# A four-helix minibinder against Fnr

The starting design was a 70-residue minibinder with four helices, set against Fnr, the bacterial fumarate/nitrate reduction transcriptional regulator.

Target sequence: AIHCQDCSISQLCIPFTLNESELDQLDQIIERKKPIQKGQELFKAGDELRSLYAIRSGTIKSYTITEQGDEQITAFHLAGDLVGFDAITGDQHPSFAQALETSMVCEIPYEILGDLSGKMPKLRQQIMRLMSNEIKGDQEMILLLSKKNAEERLAAFLYNLSTRFS

Starting binder: DPARRIRAIERLFEPFLPQFAENEDDARRIRDLFRRFMDTFGGDGDDFVTKLKRLSREELIAFLAALAEQ

Computed backbone of the complex, before any changes:
Amino acid sequence: AIHCQDCSISQLCIPFTLNESELDQLDQIIERKKPIQKGQELFKAGDELRSLYAIRSGTIKSYTITEQGDEQITAFHLAGDLVGFDAITGDQHPSFAQALETSMVCEIPYEILGDLSGKMPKLRQQIMRLMSNEIKGDQEMILLLSKKNAEERLAAFLYNLSTRFS
Amino acid sequence: DPARRIRAIERLFEPFLPQFAENEDDARRIRDLFRRFMDTFGGDGDDFVTKLKRLSREELIAFLAALAEQ
């Protein structure tokens, strides 16, 4: 099994800036699941909040369903992203998350993550930074959906992705 | 890995296209423009993403608009 210290995306993800002792504590609570295949859902709207999910590889889309039954994509998630933040306010996922390709994720129990973040300021700061990045990404998605012509929409798509790659 | 980043962009484009294409003609125009952009912009650079990050949003729009006129 890959530990957080040995993970290729550790500098982009939750364990960034943690010392050895802190990494060991985080590593003990992380569950490394079997690959999620294209089309499989990480969670569905209405599911109870149990865990957040860190993307190790692959691509996940987040979406909601409109009253007309149409999918509305709200975000793409790439390696290093933490998925599921929108469930925190209601203890229930308000959105769906689905793999666009075979994806590897780490499952992180939310309750335990909360306890650790209370004791580990650097972990708390990293979680806040990841949340802030999600808000910024959501704002870019809103701009993309508001554009009126092909060039502006494509530009917004490409611009959003360029800011997501480090 | 620049090549993985390019493939990620290509992989994300098609599933996302229905979200901003208004109809089949619009989708065709956007797809064609995307392909020409990737051929022109991506084929020149060893680090495509770094090149893309140098552009402001306005510069990217202007570049795509110029490409669309060809």
């Amino acid at each position: 099994a890959i530990h957080c210290q040995d993970c290729s995306i550790s500098q982009l993800c939750i364990p960034f800036t943690l010392n050895e002792s802190e990494l060991d504590q985080l590593d003990q609570i992380i569950e490394r699941k079997k690959p999620i295949q294209k089309g499989q859902e990480l969670f569905k709207a209405g599911d109870e909040l149990r865990s957040l999910y860190a993307i190790r590889s692959g691509t996940i889309k987040s979406y909601t369903i409109t009253e007309q039954g149409d999918e509305q994509i709200t975000a793409f998630h790439l390696a290093g992203d933490l998925v599921g933040f929108d469930a925190i306010t209601g203890d229930q996922h308000p959105s769906f998350a689905q793999a666009l390709e075979t994806s590897m994720v780490c499952e992180i129990p939310y309750e335990i993550l909360g306890d650790l973040s209370g004791k580990m300021p650097k972990l708390r700061q990293q979680i806040m930074r990841l949340m802030s990045n999600e808000i910024k990404g959501d704002q870019e998605m809103i701009l993309l959906l508001s554009k009126k012509n092909a060039e502006e929409r494509l530009a917004a798509f490409l611009y959003n992705l360029s800011t997501r790659f480090s | 890995d620049p090549a993985r980043r390019i493939r990620a962009i290509e992989r994300l484009f098609e599933p996302f296209l229905p979200q901003f294409a208004e109809n089949e003609d619009d989708a065709r125009r956007i797809r064609d423009l995307f392909r020409r952009f990737m051929d022109t912009f991506g084929g020149d650079g060893d680090d495509f993403v770094t090149k893309l990050k140098r552009l402001s949003r306005e510069e990217l729009i202007a570049f795509l608009a110029a490409l669309a006129e060809q």

Helix 1 ran across the target's T59, F76, F157 and F165, while the other helices gathered around the target helix spanning A150 to S162. All structures here were computed, and each reported shift in binding comes from how a structure prediction model rated the variant's interface, with nothing measured.

Each step started from the running best. Changed residues always belong to the binder, and the partners they touch belong to the target.

## Helix 1

The first step was R5E, at an arginine that packed on the target's F165. The predicted binding verdict was favorable, and the change was kept. E5 still touched F165, and the binder's K53 gained a hydrogen bond to the S166 backbone, though a few other contacts dropped out. Removing a positive charge near the binder's N-terminus may have steadied the helix, but the contacts gave no clear explanation.

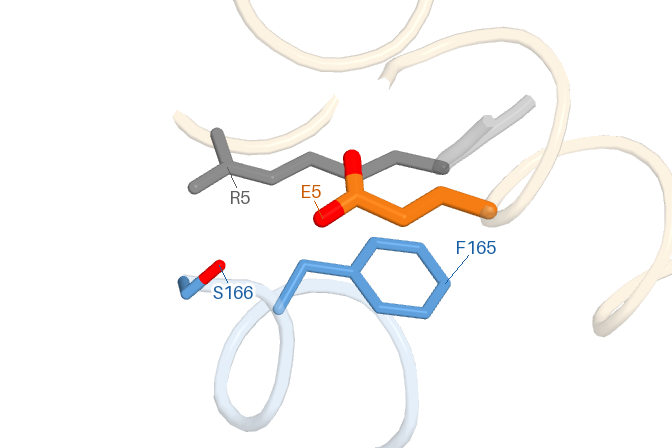
R5E beside the target's F165 and S166, with the old side chain gray, the new one orange and target residues blue. Throughout, dashed lines are the polar contacts of just the one model drawn; the text counts only contacts that most of the models share.

L12A shortened a leucine that lay against T59, F76, F157 and L161. The model suggested that this left affinity far lower than before, and it could no longer place the binder reliably. Alanine's methyl group probably covered too little of this mostly hydrophobic patch.

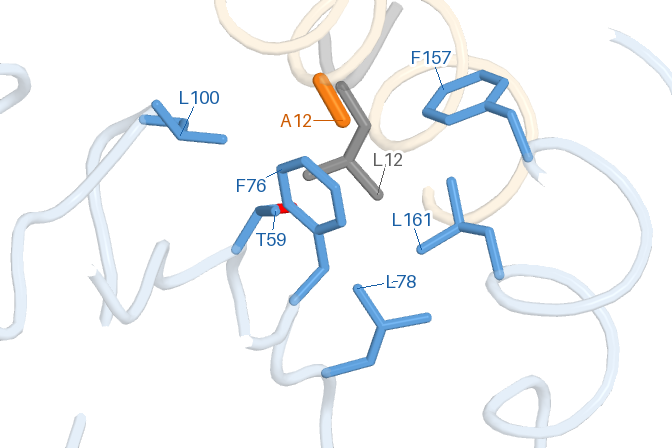
L12A with the target's T59, F76, F157 and L161.

Next came Q19K with F20A. Q19 had hydrogen-bonded to Q72 and packed on Q72 and I73, while F20 had touched L144 and R153, its backbone hydrogen-bonding to the latter. Binding was expected to decrease sharply relative to the running best, and no dependable pose emerged. Losing either the amide or the large nonpolar side chain could have been responsible.

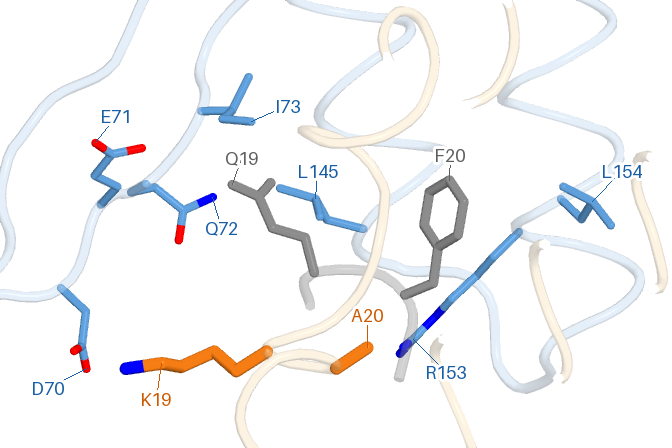
Q19K and F20A, laid onto the earlier pose, near the target's Q72, I73 and R153.

P15A replaced a proline resting on L100. The computed verdict was favorable, so A15 joined E5 in the running best. Alanine kept the same contact, which suggested a benefit within the binder: it restores the backbone NH that proline lacks and suits a helix better.

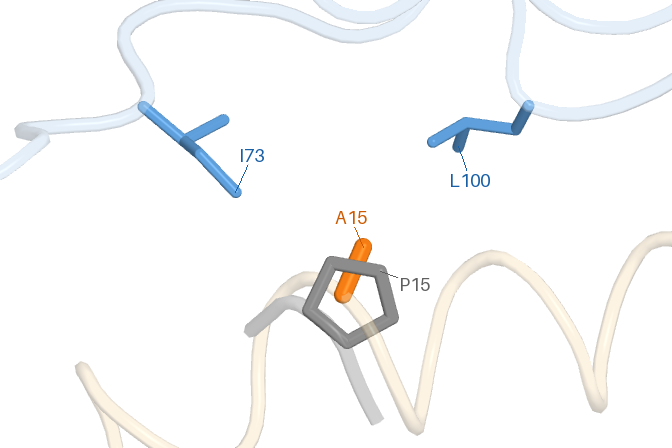
P15A next to the target's I73 and L100.

## Around the target's long helix

R29Y changed a helix 2 arginine that formed a salt bridge with E151. The model put affinity lower than before. Tyrosine packed on A150 and E151 and hydrogen-bonded to E151, but a neutral hydroxyl was apparently a poor substitute for a positive charge beside that carboxylate.

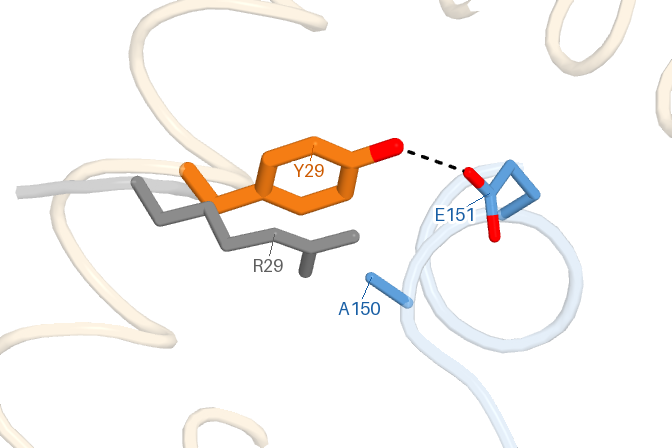
R29Y with the target's A150 and E151.

In helix 3, K53P replaced a lysine that packed on S162 and hydrogen-bonded to the F165 backbone. Binding was expected to stay about level, and the running best was retained. Proline touched S166 instead, and the binder's V49 lost contact with F165. The lysine's hydrogen bond seemed dispensable.

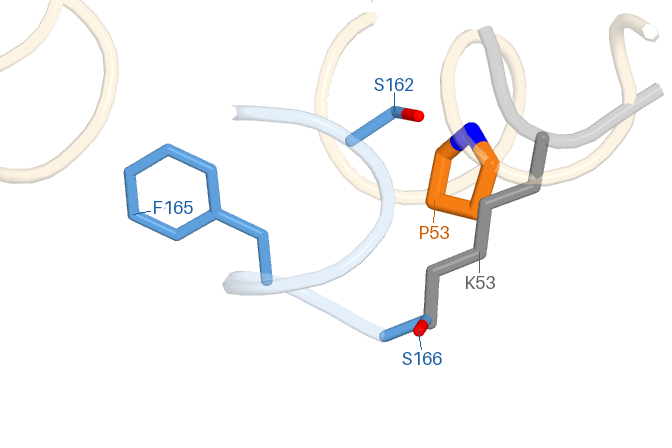
K53P near the target's S162, F165 and S166.

## Helix 1 and its supporting positions

E5D was paired with F13D. E5 had touched F165, and F13 had packed on L154 and F157. The predicted verdict was strongly unfavorable, with no trustworthy placement of the binder. Putting a carboxylate against two hydrophobic residues made F13D the likelier cause, although neither change was tested alone.

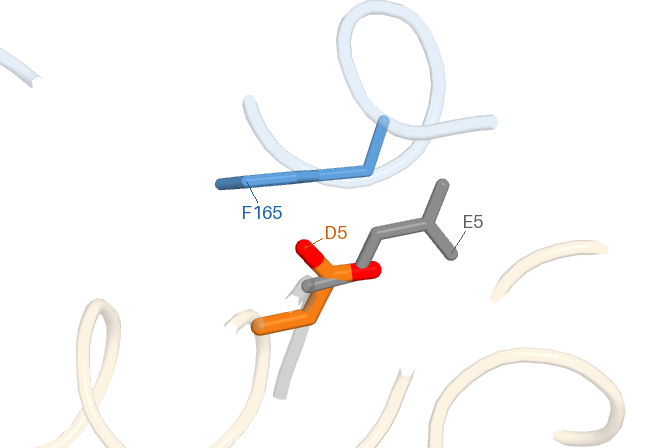
E5D beside the target's F165.

The following step combined E5Q, R11I, F16P and L60I. E5 sat on F165, and R11 packed on L100 and salt-bridged to E101. F16 reached I73, F76, M141 and F157, while L60 lay on A155, L158 and Y159. Modelled affinity ended up far lower than before.

Q5, I11 and I60 kept their packing partners, though the salt bridge from position 11 was gone, and P16 touched only F76. Shrinking that side chain while putting proline into a helix was a plausible cause, but the other changes may have contributed.

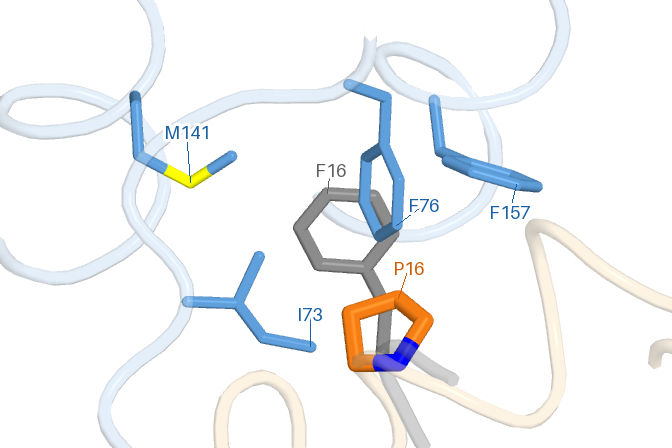
F16P among the target's I73, F76, M141 and F157.

D26M and L60Y replaced an aspartate salt-bridged to R153 and the leucine on A155, L158 and Y159. Binding was expected to decrease relative to the running best. M26 packed on A150 in place of the charge pair, and Y60 kept leucine's partners. The missing salt bridge or the bulkier ring might each have accounted for the drop.

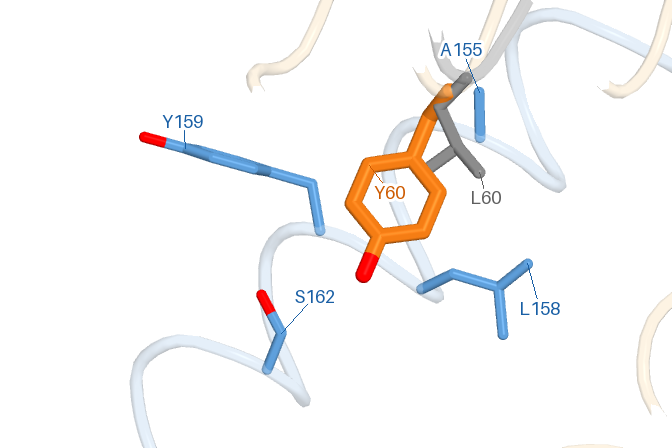
L60Y against the target's A155, L158 and Y159.

R29I revisited the arginine paired with E151. The computed binding verdict was unfavorable. Isoleucine made no lasting contact with the target. Together with the tyrosine result, this suggested that the position benefited from a long, positive side chain.

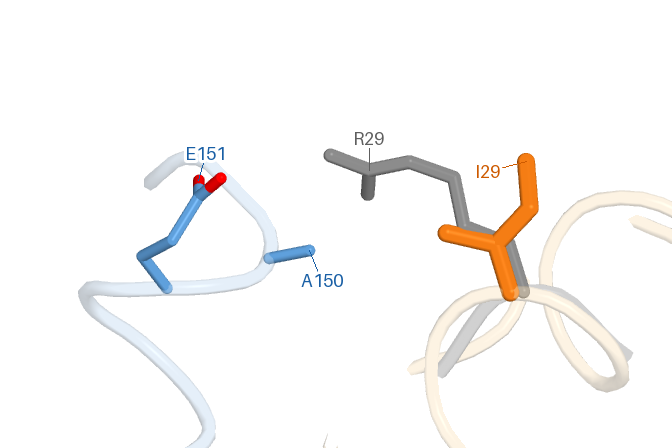
R29I near the target's A150 and E151.

R11E came with Q19A. R11 had touched L100 and paired with E101, while Q19 had packed on Q72 and I73 and hydrogen-bonded to the I73 backbone. The model left affinity much lower than before and gave no reliable pose. E11 would have faced a like charge at E101, and A19 lacked an amide to bond with the strand, so either could have hurt.

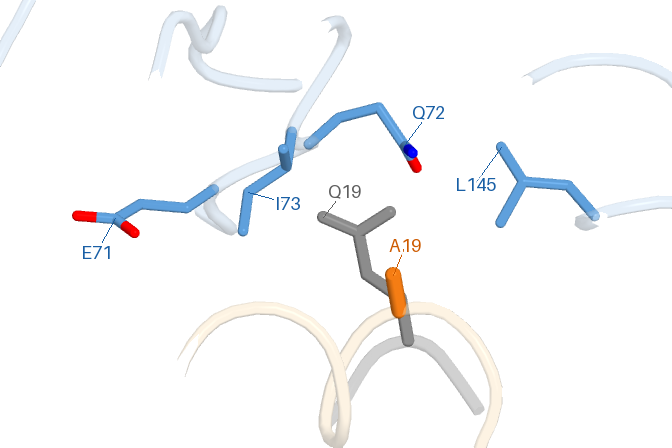
Q19A, laid onto the earlier pose, beside the target's E71, Q72 and I73.

## Helices 2 to 4 and the edges of the site

L33A trimmed a helix 2 leucine that packed on E151 and L154. Binding was expected to fall relative to the running best. Alanine had no persistent target contact, and the binder's V49 also came off F165. Leucine's reach was probably needed to help bury L154.

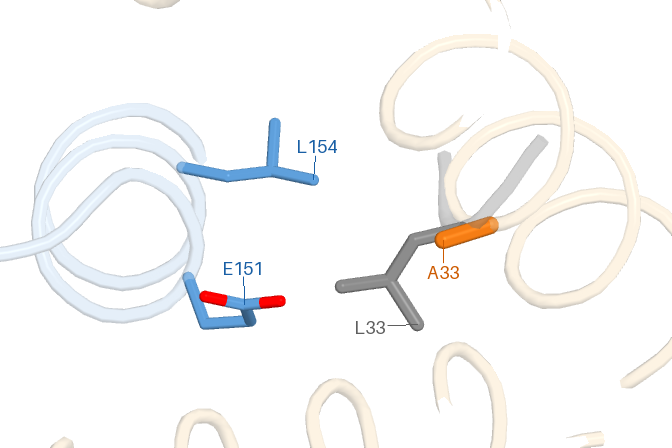
L33A with the target's E151 and L154.

R57E reversed a charge in helix 4. This arginine had paired with E140 in the starting design, but by now it only packed on Y159. The predicted verdict was favorable, and E57 was carried forward.

Glutamate formed a salt bridge with K148 and packed on A156 and Y159, while the binder's D26 lost its pairing with R153. An acid may have suited the neighborhood of K148 better, though that bridge did not persist through later steps.

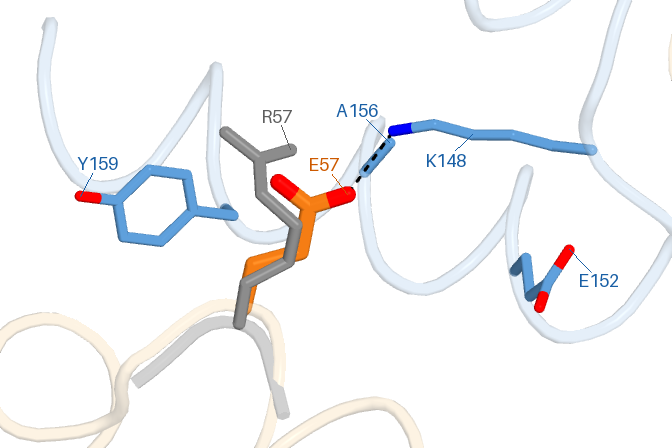
R57E among the target's K148, A156 and Y159.

A8I and K53Q arrived together. A8 only grazed T59 and F165, while K53 packed on S162 and F165 and hydrogen-bonded to the backbone of F165 and S166. The model suggested that affinity was higher than before, and both changes were kept.

I8 packed properly on T59 and F165, and Q53 hydrogen-bonded to the backbone of S162 and F165. The binder's F16 also traded I73 for L144 and L145. Filling the space at position 8 was an appealing explanation, but the credit belonged to the pair.

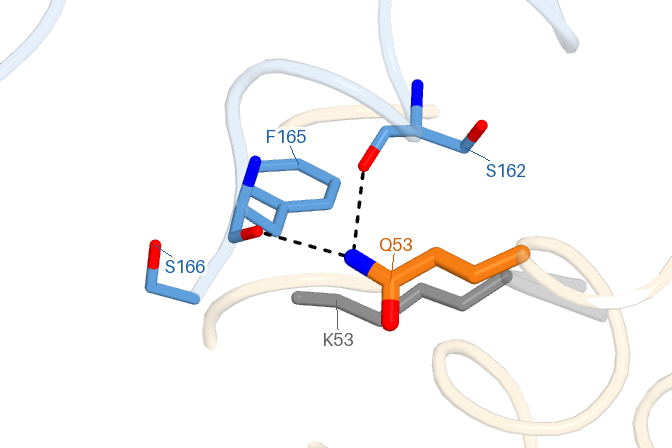
K53Q beside the target's S162, F165 and S166.

R4S altered an arginine that just brushed the target's G58. Binding was expected to stay roughly level, so R4 remained. Serine made no regular target contact, consistent with a peripheral position that contributed little.

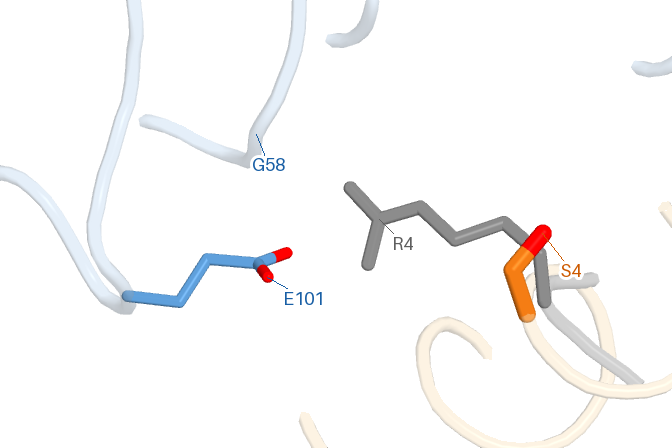
R4S near the target's G58 and E101.

## The hydrophobic face

Another step combined R11I, L12P, F16M and L60I. R11 had contacted L100 and E101, and L12 had covered T59, F76, F157 and L161. F16 had touched F76, M141, L144, L145 and F157, with L60 on A155, L158 and Y159. The computed verdict was neutral, and the running best stood.

P12 held on to F76 and F157, I11 added T59, and M16 packed on I73, F76, M141 and F157. I60 kept the same partners, and the binder's R7 took over the salt bridge to E101. Tolerance of proline was surprising given the L12A result, but I8 and I11 may have covered some of the exposed surface. Since R11I and L60I were tolerated here, suspicion for their earlier combination also shifted toward F16P.

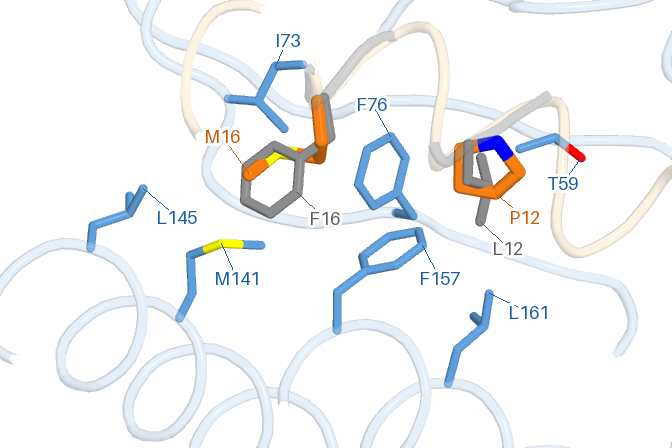
F16M and L12P with the target's T59, F76, M141 and F157.

L12V with L52A shortened two leucines, one on T59, F76, F157 and L161 and the other on S162. Modelled affinity was lower than before. V12 lost T59, A52 scarcely reached S162, and the binder's L60 came off L158. Thinner packing at either site could have explained it.

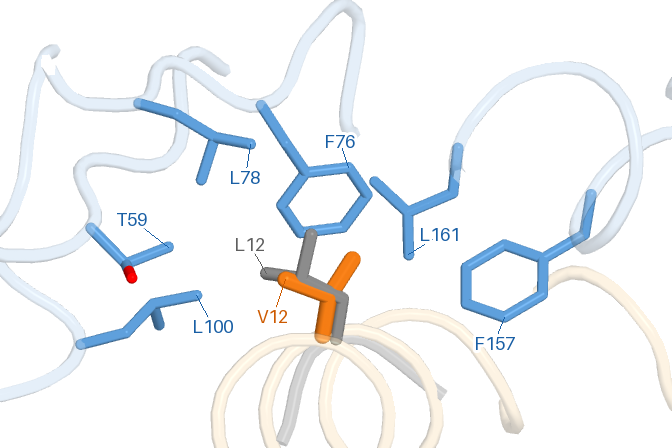
L12V among the target's T59, F76, F157 and L161.

R11I, F20L, L55M and I61L were then made together. R11 packed on L100 and salt-bridged to E101, and F20 touched R153, L154 and F157, with a backbone hydrogen bond to R153. L55 skimmed Y159, and I61 lay on E152 and A155. Binding was expected to increase, and the whole set entered the running best.

I11 kept its packing without the charge pair, L20 sat on R153 and L154, M55 still only skimmed Y159, and L61 added E151. Leucine may have fitted the target helix better at 20 or 61, but the contacts singled out no cause.

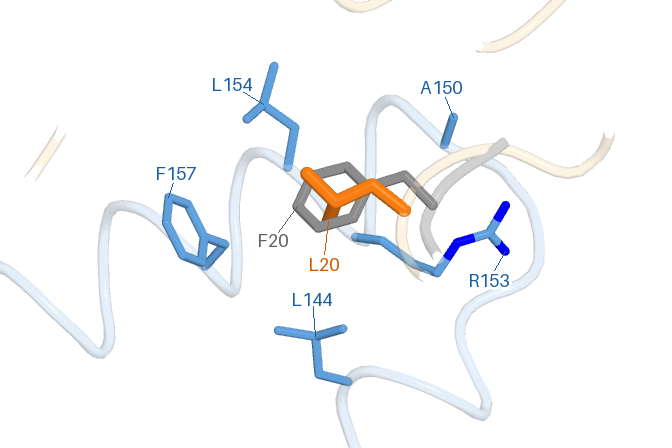
F20L beside the target's R153, L154 and F157.

## The rim at S162

Q53L replaced the glutamine that packed on S162 and hydrogen-bonded to the backbone of S162 and F165. The predicted verdict was neutral, and Q53 stayed. Leucine packed on S162 and S166 without those bonds, suggesting, as proline had, that this position was permissive.

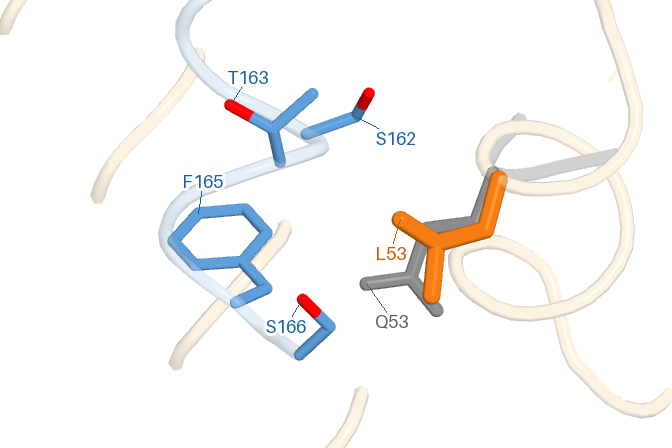
Q53L with the target's S162, F165 and S166.

## What this surface wants

The best design overall carried R5E, A8I, R11I, P15A, F20L, K53Q, L55M, R57E and I61L. Its interface was modelled with confidence, and its predicted binding was far better than the starting design's.

Final binder: DPAREIRIIEILFEAFLPQLAENEDDARRIRDLFRRFMDTFGGDGDDFVTKLQRMSEEELLAFLAALAEQ

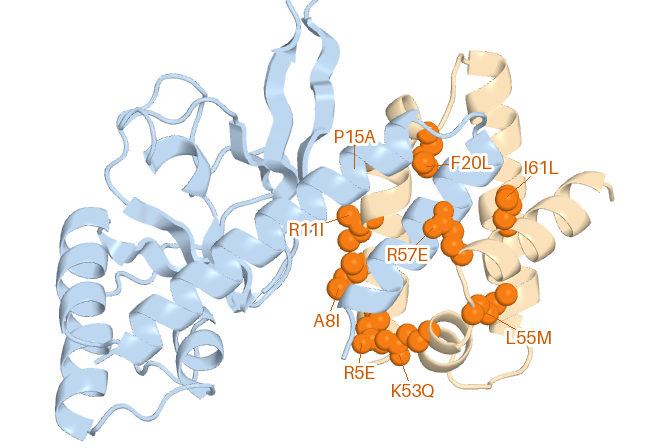
The final complex, with the target pale blue, the binder pale orange and side chains that differ from the start as orange spheres.

The predictions favored a continuous nonpolar face on helix 1. The binder's I8, I9, L12, F13 and F16 covered the target's T59, F76, M141, F157, L161 and F165, with helix-friendly alanine preferred to proline at 15. Along the target's long helix, the binder's L20, L33, F34, F37, L60, L61 and L64 supplied further packing, much of it on L154, A155 and L158. Single changes supported leucine over alanine at 12 and 33, while the evidence at other core positions came from combinations or contacts alone.

At the edges, the model preferred arginine at binder position 29, opposite the target's E151, and glutamate over arginine at 5 and 57. Q19 looked worth keeping against the target's Q72 and I73, although it was only ever changed alongside another residue. Positions 4 and 53 were forgiving, and 11 accepted isoleucine.

The predictions argued against trimming the hydrophobic contacts to alanine or removing the charge at 29. Less certainly, they also disfavored acids at 11 or 13 and proline at 16.